# Side-chain replacements in a nanobody against ORF5

The target was ORF5 from Betabaculovirus, or possibly one domain of it.

Target sequence: MDIIFDYEEQVEWNKLQDLHIYIKNNLDIDDVIKNLIDTIIKGLTEMINKENKKEILKNIGQLLQNTKDSYEREQQKNL

Starting nanobody, numbered sequentially: QVQLQESGGGLVQAGGSLRLSCAASGNTSSTNYYGWYRQAPGKEREFVAAIILGEYTVYADSVKGRFTISRDNAKNTVYLQMNSLKPEDTAVYYCASDIIGYWGQGTQVTVSS

Co-folded model of the target and the binder:
Amino acid sequence: MDIIFDYEEQVEWNKLQDLHIYIKNNLDIDDVIKNLIDTIIKGLTEMINKENKKEILKNIGQLLQNTKDSYEREQQKNL
Amino acid sequence: QVQLQESGGGLVQAGGSLRLSCAASGNTSSTNYYGWYRQAPGKEREFVAAIILGEYTVYADSVKGRFTISRDNAKNTVYLQMNSLKPEDTAVYYCASDIIGYWGQGTQVTVSS
């Protein structure tokens, strides 16, 4: 199902896609975990409707930020 | 920061069932992801199941149809119902509150044939 965003929502979606790409390209995580992240983002996106659109975008952003933060904590344990 | 404690592991015969629990405490209000992972001796960590937004569930292919993840928001507890257990399910099971995960001490599940 195609998701239609207004201008502000499209800007926010693009920021989330940039964070997602950053995680995949810059964090040293295995492909199984990368594919899981992709699967979860796709599933959340498929849940989007008119009423929950902003909430789901916020939760995708939170999920991606938590992933990055968790990676950084794990790197500190290995120092 | 969320603290997680796994419980419910044990020894069970093949074909049997177990229910694992993951009690969450601390700052749980911002957490929208819970997952179960497992690690058998000599093997890499393996994703088992996740629940997102308390509703959306994702399963590894090897457990789909046999395992069910659920959440009780009133108790801040996530469950993994494991049915039709196989010896291949033998592992330490870990709960995590994000995709990469905090790895607690885990709970041992042993399935005998």

No experiment stands behind the structures or binding outcomes described here; all are predictions.

## CDR2 and CDR3

The first candidate made Y56F/I99F on the binder, and predicted affinity roughly matched that of the starting design. In CDR2, F56 kept the tyrosine's contact with target M47. In CDR3, I99 had rested against target L36, I37, I40 and L63, and the larger F99 also reached I33 and T67. The pose shifted, however, and binder Y33 and I52 lost their contacts with target I40 and L44, perhaps offsetting the gains. The starting design remained the template, the best design so far and the base for the next candidate.

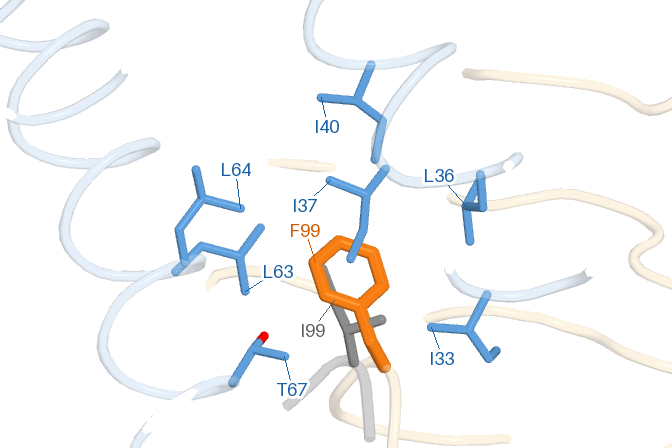
I99F beside target I33, L36, I37, I40, L63 and T67, with the old side chain gray, the new one orange and target residues blue. Dashes in these pictures mark polar contacts in a single prediction; the text follows the consensus of the predictions, so the two can differ.

According to the prediction, G101A in CDR3 bound about as well as the template. The glycine had made no steady contact, whereas the alanine's methyl group touched target E74. Meanwhile, binder I99 lost its contact with target I40. The replacement was not kept.

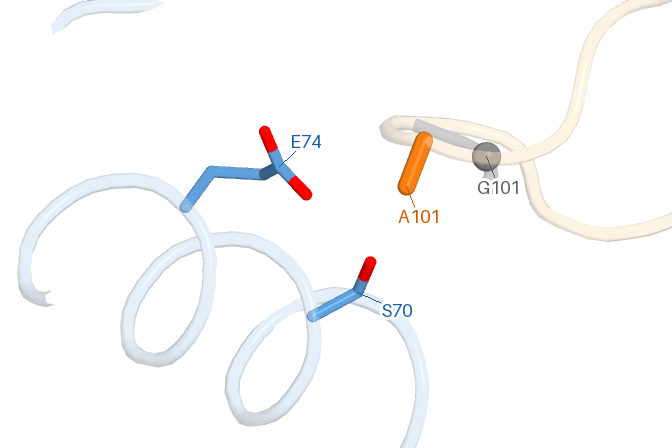
G101A near target S70 and E74.

The T57P/D98N/I100L candidate was built next and was predicted to be the stronger binder, becoming the template. Position 57 in CDR2 made no steady contact before or after, and N98 preserved the aspartate's hydrogen bond to target S70. L100 kept the isoleucine's contacts with target T67 and Y71 and added I29, while framework R45 gained target I33. Leucine's different branching may have suited this patch, but no replacement could be credited alone.

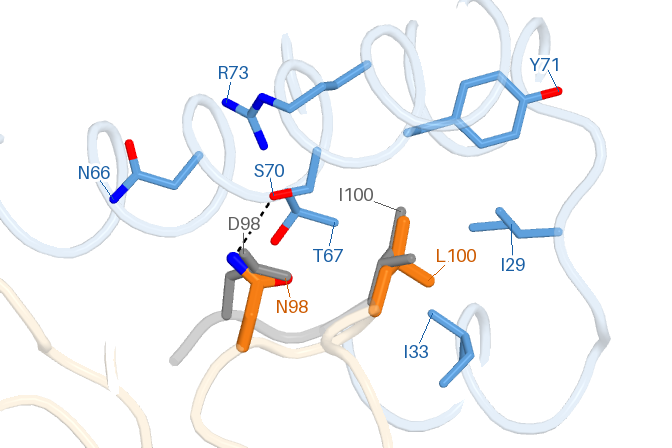
I100L and D98N with target residues including I29, T67, S70 and Y71.

With Y56K/N98F, predicted affinity fell far below the template's, and the pair was discarded. Binder Y56 had lain against target M47 and I56, and N98 had hydrogen-bonded to target S70. The candidate could not be placed with confidence, so its contacts were unknown. A charge on a hydrophobic patch and a bulky ring in place of a polar group were both plausible liabilities.

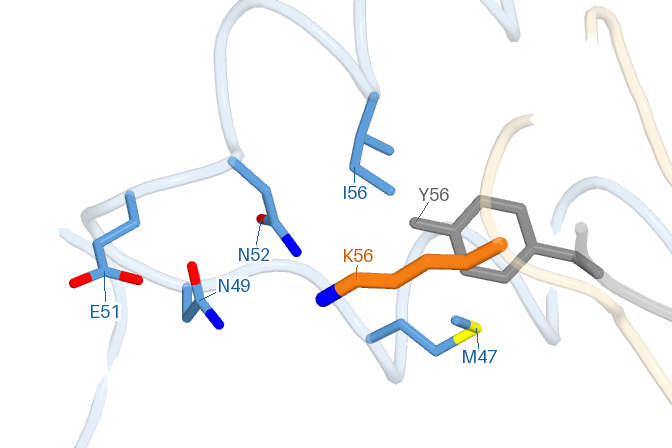
Y56K near target M47, N52 and I56.

## Position 32 in CDR1 and position 99 in CDR3

N32L was predicted to bind better than the template and was carried forward. The asparagine had no steady partner, but leucine packed against target Q62 and L63, probably covering nonpolar surface that had gone unused. This single replacement succeeded even though binder Y37 lost target L36 and N98 lost its hydrogen bond to target S70.

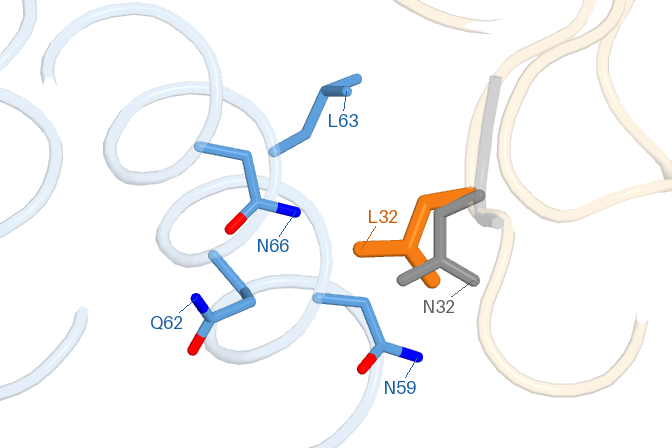
N32L beside target N59, Q62, L63 and N66.

I99F, now made alone, gave a much weaker binder in the model and was rejected. In this template I99 touched target I37 and I40, and the phenylalanine added L36, L63 and T67. The extra contacts did not explain the loss. The rigid ring may have fitted awkwardly, at a cost that depended on its surroundings, since the earlier Y56F/I99F candidate had broken even.

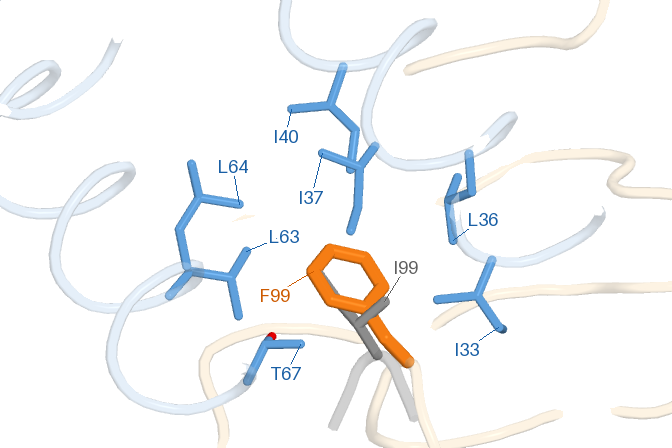
I99F among target I33, L36, I37, I40, L63 and T67.

For L32N/Y56L/I99Y, computed affinity dropped sharply, and the template stayed. No reliable pose emerged. The candidate had given up the leucine that lay against target Q62 and L63, removed the ring from target M47, and put a larger, more polar residue where I99 had met target I37 and I40. Any of these could have contributed.

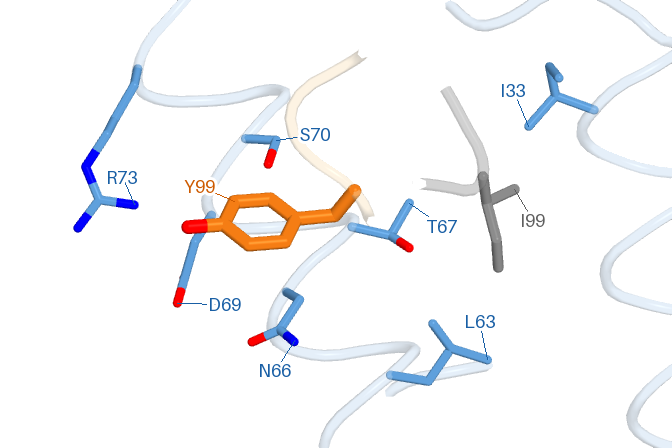
I99Y, with the candidate laid onto the earlier design's pose, near target I33, L63, N66, T67 and S70.

## Position 98 and the surrounding loops

The prediction had Y56F/N98D binding better than the template, which it replaced. F56 extended the tyrosine's contact with target M47 to target I56, and binder I52 also reached M47. D98 restored the hydrogen bond to target S70. A ring without a hydroxyl plausibly suited the nonpolar patch, and a carboxylate is a good acceptor for serine, but their contributions were not separated.

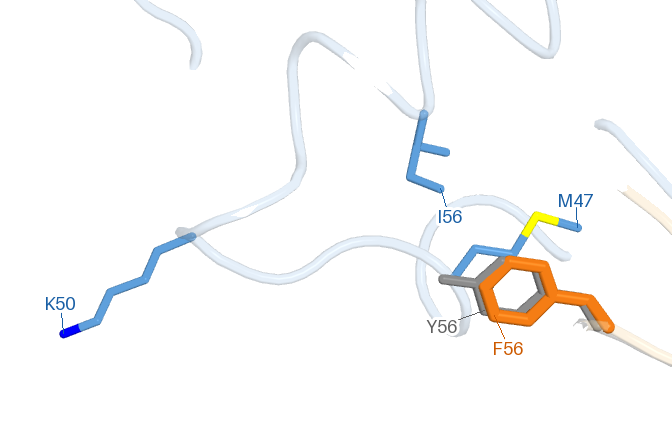
Y56F beside target M47, K50 and I56.

Y33F/D98T was modelled as neither clearly stronger nor weaker, and was set aside. In CDR1, F33 kept the tyrosine's contact with target L36 but lost L63, and T98 gave up the hydrogen bond to target S70. Framework Y37 gained target V32 and I33, which may have compensated. Once again, the bond to S70 appeared dispensable.

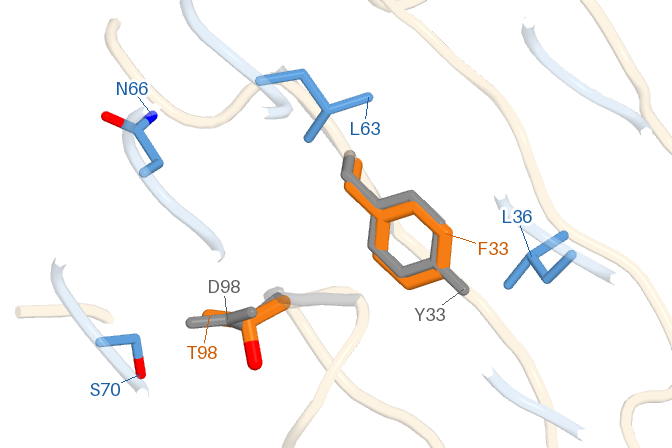
Y33F and D98T with target L36, L63, N66 and S70.

L53A/I99F lowered predicted affinity by a large margin and was dropped. In CDR2, L53 had packed against target N59 and I60, whereas alanine only grazed N59. F99 added target L36, I40 and T67 to the isoleucine's I33, I37 and L63. Elsewhere, binder R45 lost target I33, and binder I52 exchanged target M47 for L63. I99F was the likelier cause, having already done harm alone.

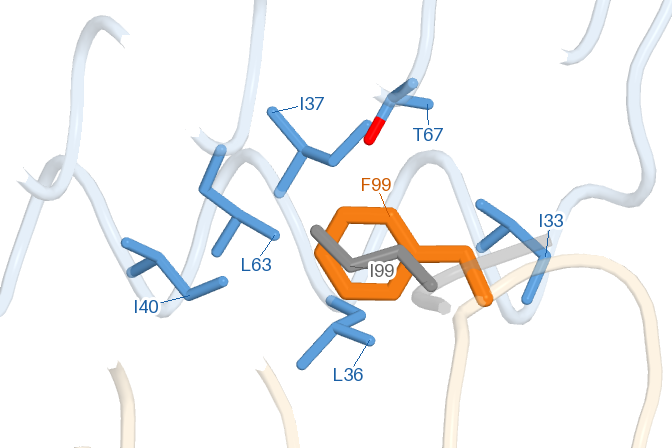
I99F against target I33, L36, I37, I40, L63 and T67.

According to the prediction, D98G/L100R/Y102L in CDR3 bound far worse, so the template was unchanged. G98 lost the hydrogen bond to target S70, and L102 lost the tyrosine's faint contact with target E74. R100 formed a salt bridge with E74 in place of leucine's packing against target T67, S70 and Y71. The pose shifted: despite some new contacts, binder L32 lost target L63, and R45 lost target I33 and its salt bridge to D30. The new charge pair apparently could not make up for these losses.

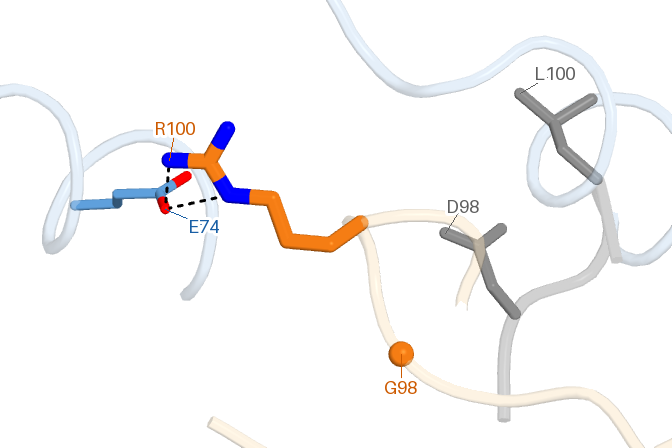
L100R and D98G near target E74, with the old binder laid onto the new pose.

## CDR2 and the edges of the interface

The L53A/E55K candidate was the stronger binder by prediction and became the template. A53 again gave up leucine's packing against target N59 and I60. Binder E55 had made no steady contact, but K55 lay against the target's own E55 and formed a salt bridge with it. Binder I52 moved from target M47 to L44, Y33 moved from target L36 to I40, and F47 gained target T39. Turning a like charge into an opposite one was a plausible source of the gain, although E55K was never tested alone.

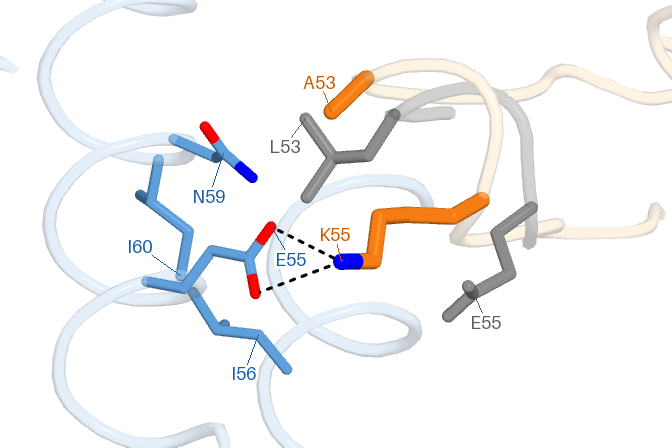
L53A and E55K beside target E55, I56, N59 and I60.

P57K/Y102F left predicted affinity about level with the template and was not adopted. Lysine, like proline, only brushed target M47. Y102 had grazed target S70, and F102 packed against target E74. Binder I52 gained target L63, while I99 lost it and K55 lost its packing against target E55. These exchanges seemed to cancel.

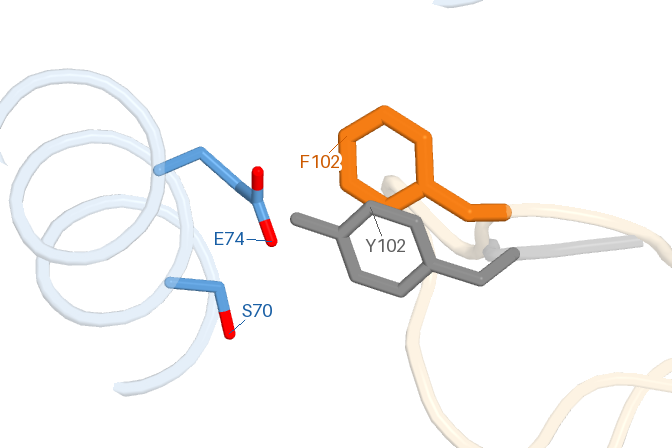
Y102F near target S70 and E74.

P57A was also predicted to bind much like the template, which kept its proline. Both side chains made only marginal contact with target M47, suggesting that neither the proline ring nor its backbone constraint mattered much here.

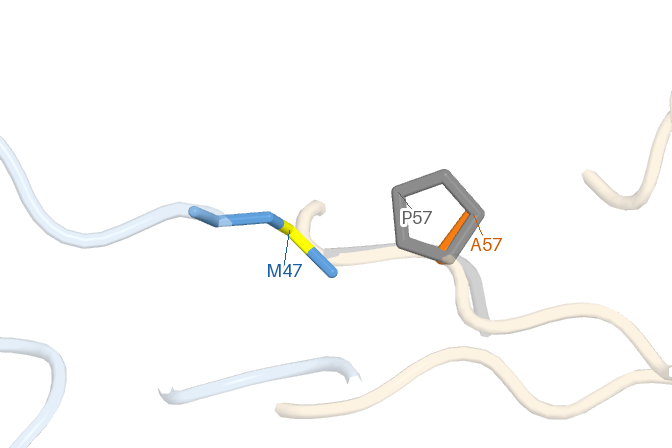
P57A beside target M47.

L32K in CDR1 produced a weaker predicted binder and was not retained. Leucine had packed against target Q62 and L63, but lysine scarcely reached Q62, and binder R45 lost its salt bridge to target D30. Together with the asparagine result, this suggested that position 32 favored a hydrophobic side chain over a polar or charged one.

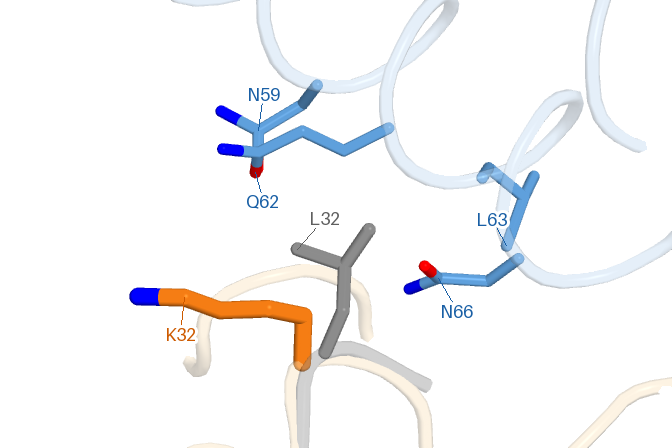
L32K near target N59, Q62, L63 and N66.

With I52M/F56N, computed affinity decreased steeply, and the template stood. Binder I52 had contacted target L44 and N59, and F56 had covered target L44, M47, E55 and I56. The candidate's pose was too uncertain to reveal new contacts. Exchanging the ring for a small amide probably sacrificed hydrophobic packing, though the flexible methionine may have shared the blame.

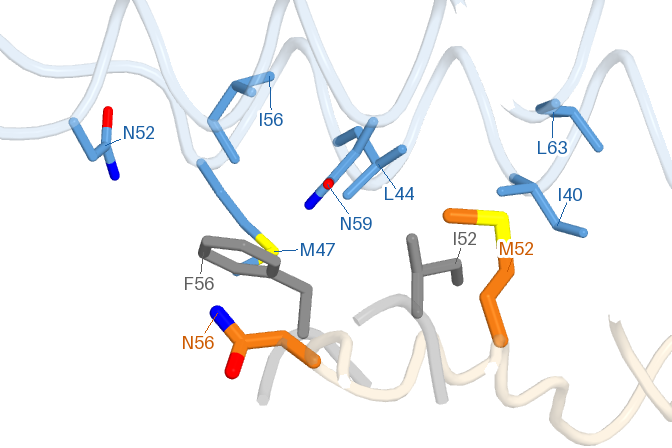
F56N and I52M with target residues including L44, M47, I56 and N59.

## The whole interface

The best design was the template established by L53A/E55K. It carried N32L/L53A/E55K/Y56F/T57P/I100L, with position 98 back at its original aspartate. It was predicted to bind far better than the starting design, and its interface was modelled with confidence.

Final sequence: QVQLQESGGGLVQAGGSLRLSCAASGNTSSTLYYGWYRQAPGKEREFVAAIIAGKFPVYADSVKGRFTISRDNAKNTVYLQMNSLKPEDTAVYYCASDILGYWGQGTQVTVSS

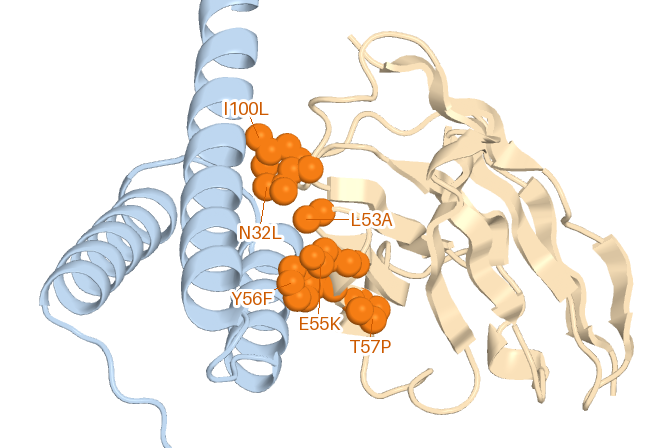
The final complex, with the target pale blue, the binder pale orange and the side chains that differ from the start as orange spheres.

## What this target wants from a binder

The predictions favored broad hydrophobic coverage of the target's helices. In CDR3, isoleucine at 99 met target L36, I37 and L63, and leucine at 100 met target T67, S70 and Y71. In CDR1, leucine at 32 covered target Q62 and L63 and gave the only gain traced to a single replacement, while a ring at 33 met target I40 and L63. In CDR2, I52, an aromatic ring at 56 and V58 shared the surface around target L44, with the ring extending to M47 and I56. Framework Y37 and F47 added packing on target L36.

Polar pairs complemented this core: binder K55 with target E55, binder R45 with target D30, and binder D98 with target S70, the last apparently optional. Binder position 57 tolerated several side chains, and alanine was acceptable at 101 and, alongside K55, at 53.

The predictions argued against an aromatic ring at binder position 99 and a polar or charged residue at 32. Removing the ring at 56 or putting arginine at 100 also looked unfavorable, although those replacements came only in combinations. Extra contacts alone did not reliably raise predicted affinity; the favored side chains matched both the shape and the chemistry of the surface they faced.